Antibody Fv design against an OST-HTH/LOTUS domain

The binder covers a surface formed by the target's N-terminal helix, a second helical stretch with its flanking loops, and the edge of the neighboring strands, where acidic side chains lie among hydrophobic ones. The target is an OST-HTH/LOTUS domain-containing protein from Pseudomonadota, possibly just one domain of it. All structures here are models, and every effect on binding is computed rather than measured.

Target sequence: MDEELLKLLVDAYNSVKRDERGFASLSAIGQLAGNRSSFDTRNYGFKRLSDLIEAIPNFQTERREDGRTFVKRVR

Starting Fv: VH: EVQLVESGGGLVKPGGSLRLSCAASGFTFRKSDMHWVRQAPGKGLEWVSSIHYLNGNQYYADSVKGRFTISRDNSGNSLFLQMNSLRVEDTAVYYCARTRKIIIDGLKYFILDNWGQGTLVTVSS VL: QSVLTQTPSASGTPGQRVTISCSGSRSIIEWYDIYWFQQFPGAAPQLLIYRADKRPSGVPARFSGSKSDTSASLAISGLRSEDEAHYYCAAQYNVRLKLVFGGGTKVTVL

Numbering runs sequentially along each chain, not by an antibody scheme. Binder residues are marked heavy or light. Each trial builds on the current lead, initially the starting Fv.

Trial 1 is heavy K108R + light R51Q. Heavy K108, in CDR-H3, forms a salt bridge with target E54, and light R51, in CDR-L2, rests on target P57. In silico, the variant's affinity declines relative to the current lead. The arginine hydrogen bonds to the target backbone at E54 and F59 but makes no salt bridge, and the shorter glutamine only grazes P57. Either loss could be responsible.

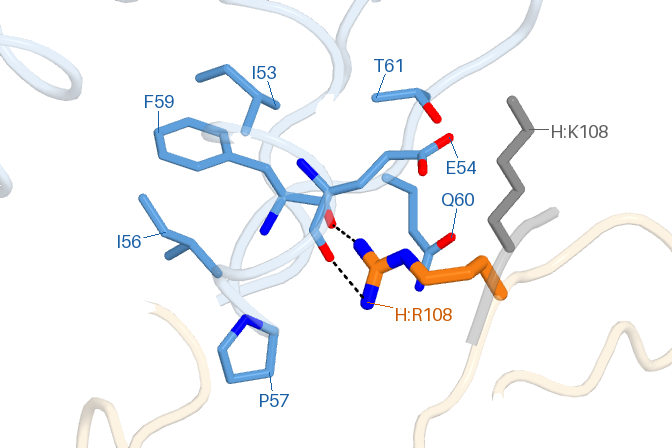
Heavy K108R near target E54, F59 and Q60, with the old side chain gray, the new one orange and target residues blue. Only one of the repeated predictions is pictured each time, with dashes for its possible hydrogen bonds; the text follows the consensus of the predictions, so the two can differ.

Trial 2 is heavy H52E + light R96F. Heavy H52, in CDR-H2, just reaches target F46, while light R96, in CDR-L3, pairs with target D2. What these mutations do to predicted binding is weaken it sharply. The complex cannot be modeled reliably, so the new contacts are unknown. Removing a positive charge and adding a negative one plausibly suits this acidic surface poorly.

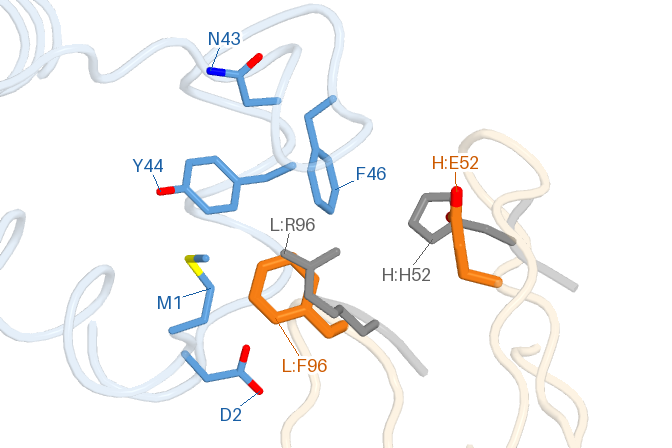
Light R96F and heavy H52E with target D2, Y44 and F46.

Trial 3 is light N94H, in CDR-L3, where the asparagine hydrogen bonds to the backbone of target A55. It would seem that the mutation leaves predicted affinity about where it was. The histidine lies against target A55 and P57, and heavy K108 finds new backbone hydrogen bonds. These gains may simply offset the lost bond. The current lead stays.

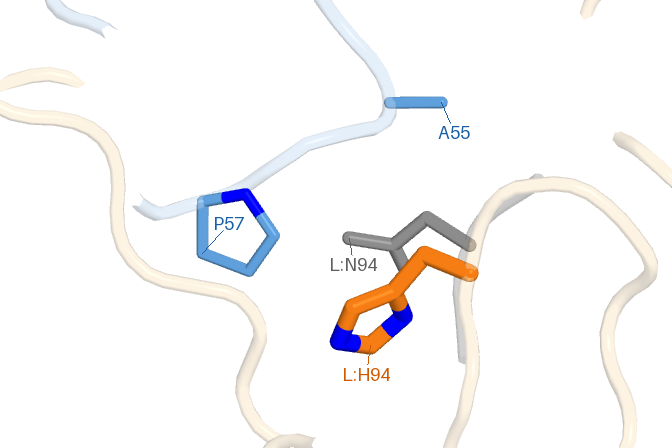
Light N94H beside target A55 and P57.

Trial 4 is heavy L107D + light R51W. Heavy L107, in CDR-H3, sits against target Q60, and light R51 against target P57. With both mutations in place, predicted binding falls steeply. No dependable pose emerges. The pair makes the binder more negative and removes a nonpolar contact, but the two effects cannot be separated here.

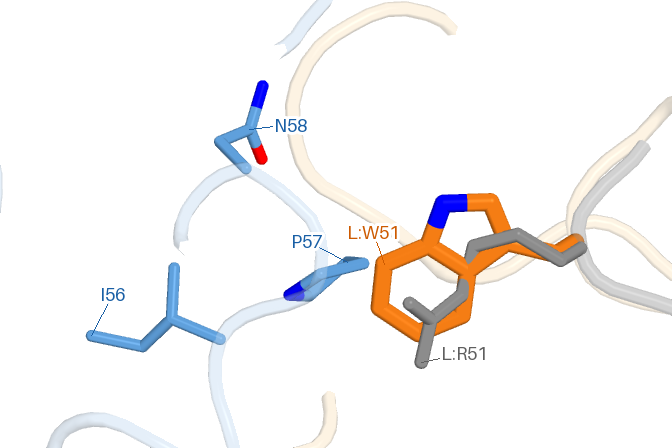
Light R51W near target I56, P57 and N58, with the variant laid onto the earlier design's pose.

Trial 5 is light Q92M + N94H, both in CDR-L3. Light Q92 has no consistent target contact, and light N94 bonds to the target A55 backbone. In silico, affinity improves, and this variant becomes the current lead. The histidine meets target P57, heavy L107 gains target V74, and heavy K108 reaches target I56 and P57, though some contacts elsewhere lapse. Since N94H alone changes little, Q92M appears to matter, by itself or together with it. The methionine makes no lasting target contact, so it may act through loop shape.

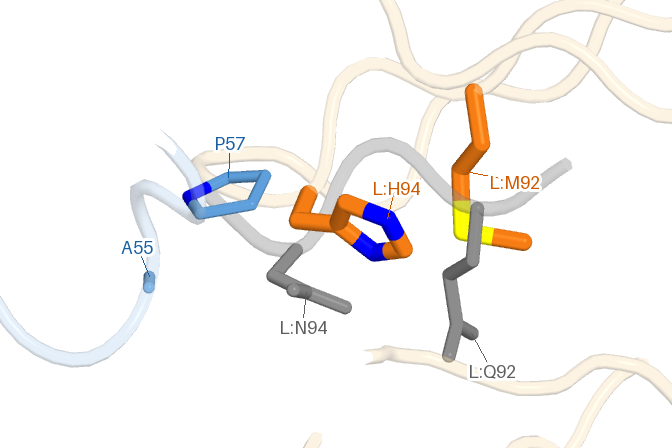
Light N94H and Q92M with target A55 and P57.

Trial 6 is light R51W alone, replacing the arginine that rests on target P57. What it does to predicted binding is weaken it. The tryptophan keeps P57 and adds target R75, so lost packing is not the explanation. All the variants tried here remove a positive charge and fare worse, which suggests that the charge helps.

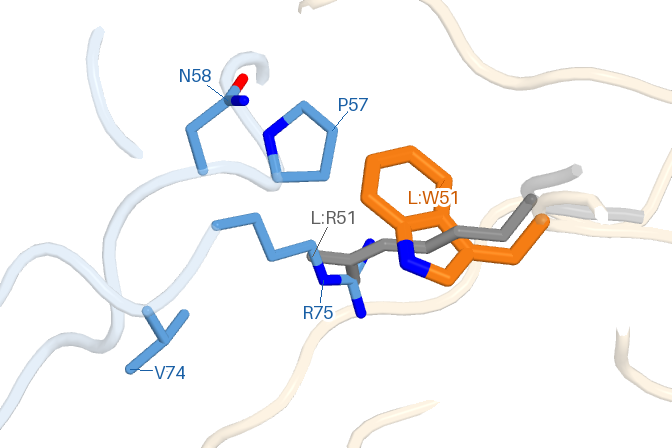
Light R51W near target P57, V74 and R75.

Trial 7 is light D33Y, in CDR-L1, where the aspartate only brushes target P57. It would seem that this leaves predicted affinity much lower. The tyrosine does settle against P57, but heavy K108 loses target I56 and P57, and heavy L107 loses target V74. The bulky ring probably displaces CDR-H3, at a cost that new CDR-L1 contacts cannot repay.

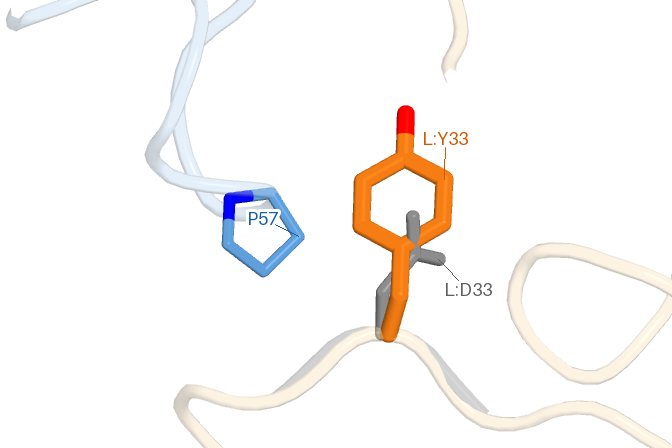
Light D33Y beside target P57, with the old binder laid onto the new pose.

Trial 8 is heavy N57F + light Y93D. Heavy N57, in CDR-H2, hydrogen bonds to the backbone of target G45. Light Y93, in CDR-L3, bonds to target D2 and lies against target L6. With the pair in place, predicted binding drops a long way. The phenylalanine touches G45 but has no polar group for the bond, and the aspartate loses L6 while bringing a negative charge close to D2. Repulsion is a likely contributor, though neither mutation is tested alone.

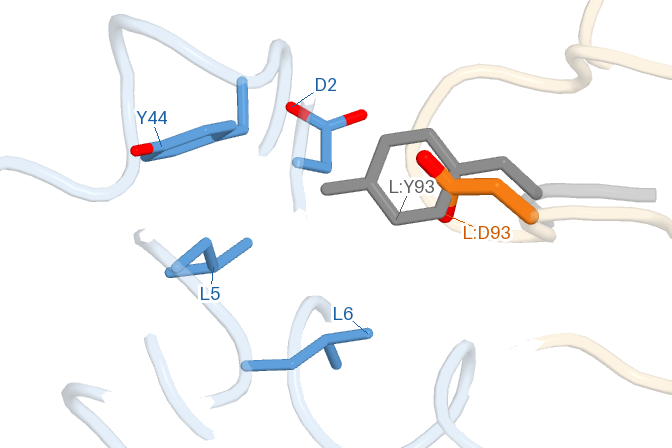
Light Y93D among target D2, L5, L6 and Y44.

Trial 9 is light I28V, at a CDR-L1 position with no consistent target contact. In silico, affinity is on par with the current lead, which is kept. The valine also stays clear of the target, and heavy L54 picks up target D51. Trimming a methyl group here apparently matters little.

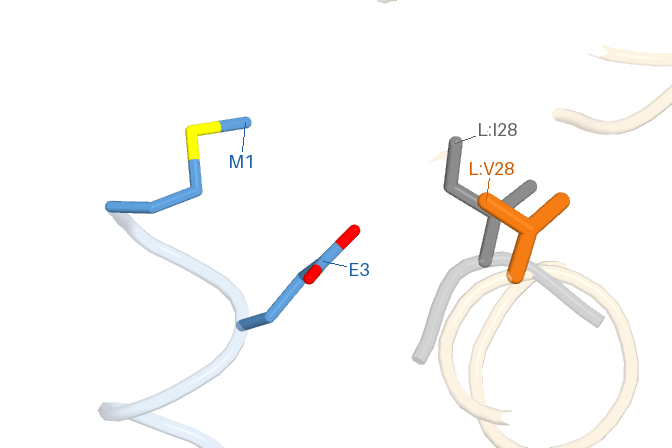
Light I28V with target M1 and E3.

Trial 10 is light Y93R, replacing the tyrosine that engages target D2 and L6. What it does to predicted binding is reduce it. The arginine touches D2 without forming a salt bridge, L6 is lost, and light R96 gives up its bond to the target N43 backbone. Neither charge tried here does well, so the tyrosine's combination of ring and hydroxyl seems to be what fits.

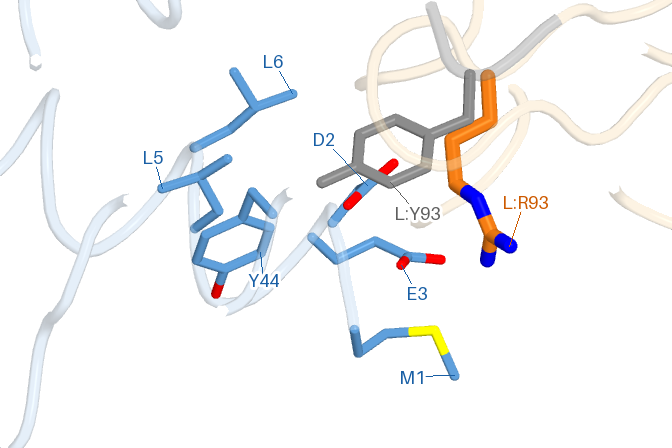
Light Y93R among target D2, E3, L5, L6 and Y44.

Trial 11 is heavy G106Y + light R96N. Heavy G106, in CDR-H3, skims target Q60. Light R96 pairs with target D2, leans on Y44 and bonds to the N43 backbone. It would seem that the mutations leave predicted affinity far lower. The tyrosine gains packing on Q60, but the short, neutral asparagine hardly reaches D2. Losing the arginine's reach and charge is a plausible cause, although replacing glycine could also strain CDR-H3.

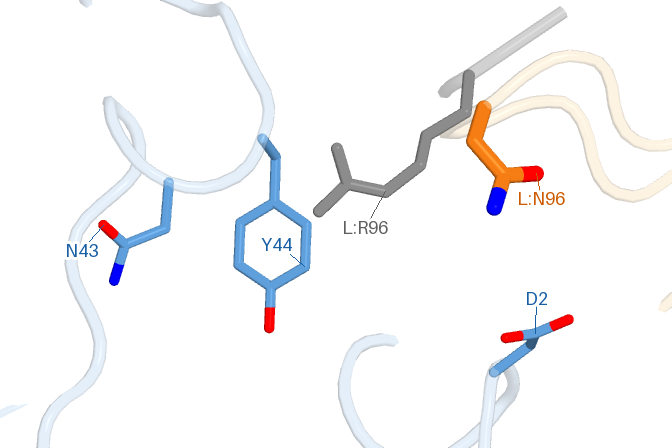
Light R96N with target D2, N43 and Y44.

Trial 12 is heavy N57Y + F110N. Heavy N57 bonds to the target G45 backbone, and heavy F110, in CDR-H3, covers target A55 and P57. With these in place, predicted binding falls heavily. Both new side chains make only glancing contact, and heavy K101 loses its salt bridge with target E54. A small polar residue is probably a poor cover for the nonpolar patch, but the lost G45 bond may share the blame.

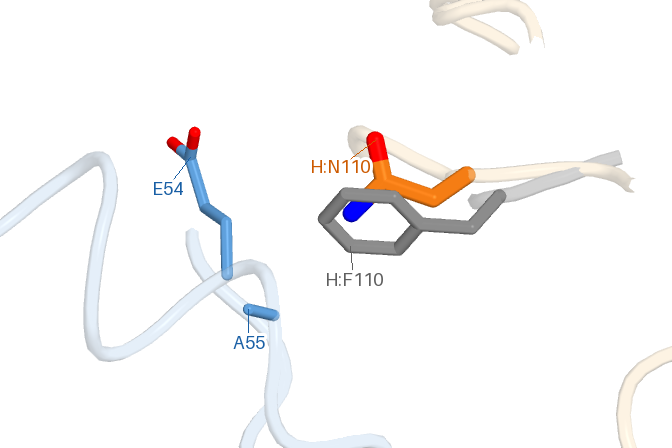
Heavy F110N near target E54 and A55, with the old binder laid onto the new pose.

Trial 13 is light W31F + R96H. Light W31, in CDR-L1, lies on target L6 and V10, and light R96 contacts target D2, N43 and Y44. In silico, affinity declines greatly. The phenylalanine touches L6 and K7 but misses V10, while the histidine keeps only a hydrogen bond to D2. Both of these holds on the N-terminal end of the target appear to loosen.

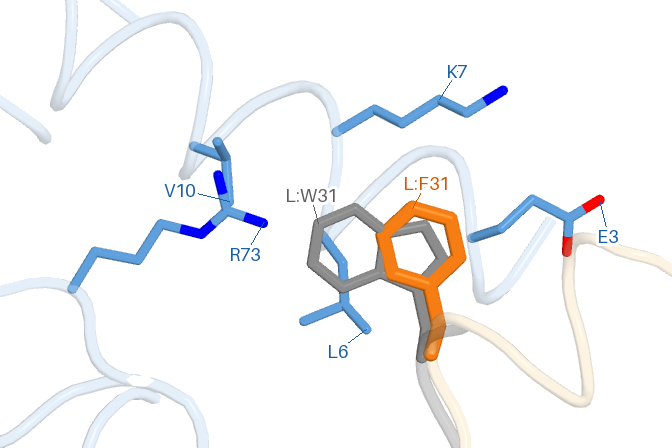
Light W31F against target E3, L6, K7, V10 and R73.

Trial 14 is light W31F alone, again replacing the ring over target L6 and V10. What it does to predicted binding is weaken it, though less than the pair does. The phenylalanine contacts target E3 and L6 and again misses V10, suggesting that this helix face needs the larger ring. The comparison also implies that R96H carries its own cost.

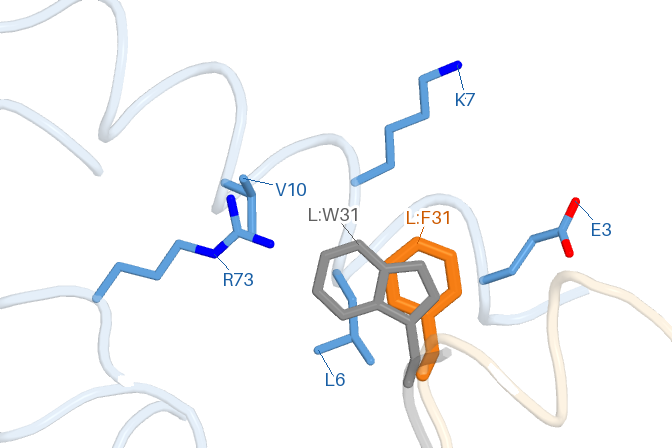
Light W31F with target E3, L6, K7, V10 and R73.

Trial 15 is heavy T99L, at the base of CDR-H3, where the threonine has no consistent target contact. It would seem that this leaves predicted affinity higher, and the variant becomes the current lead. The leucine also stays off the target. Heavy F110 gains target I56 and light W31 gains target K7 and a backbone bond to N58, while heavy K108 and light V95 shed some packing. The contacts give no direct explanation, but the leucine may help seat the loops from within.

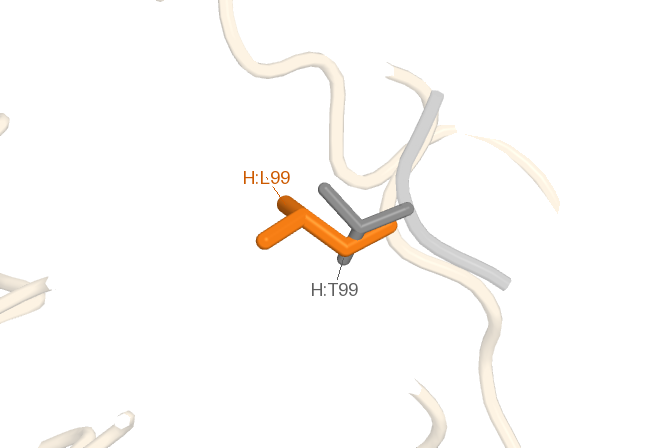
Heavy T99L, with no target residue close enough to be drawn.

The best design overall carries heavy T99L + light Q92M + light N94H. It has a confidently modeled interface and is predicted to bind far better than the starting Fv.

Final Fv: VH: EVQLVESGGGLVKPGGSLRLSCAASGFTFRKSDMHWVRQAPGKGLEWVSSIHYLNGNQYYADSVKGRFTISRDNSGNSLFLQMNSLRVEDTAVYYCARLRKIIIDGLKYFILDNWGQGTLVTVSS VL: QSVLTQTPSASGTPGQRVTISCSGSRSIIEWYDIYWFQQFPGAAPQLLIYRADKRPSGVPARFSGSKSDTSASLAISGLRSEDEAHYYCAAMYHVRLKLVFGGGTKVTVL

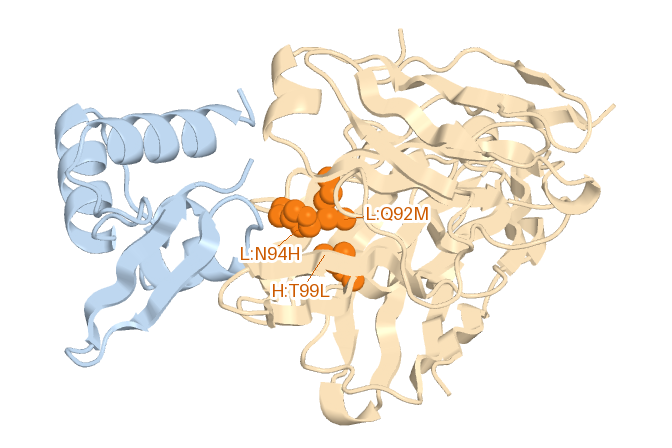
The whole final complex, with the target pale blue, the binder pale orange and side chains that differ from the start as orange spheres.

On the target's N-terminal helix, the predictions favor tryptophan at light 31 over L6 and V10, and tyrosine at light 93 between D2 and L6. They favor keeping the long, basic light R96 near target D2 and Y44, although light K98 supplies the D2 salt bridge in the final model. Around target E54 to P57, they favor lysines at heavy 101 and 108, an aromatic ring at heavy 110 and arginine at light 51, with heavy L107 reaching target Q60 and V74. Support for these heavy-chain positions comes only from contacts and paired mutations.

The predictions disfavor a large ring at light 33, a smaller ring at light 31, either charge at light 93, and variants that add acidic residues or remove basic ones. The predicted gains come with hydrophobic side chains just behind the interface, leucine at heavy 99 and methionine at light 92, the latter tested only alongside histidine at light 94.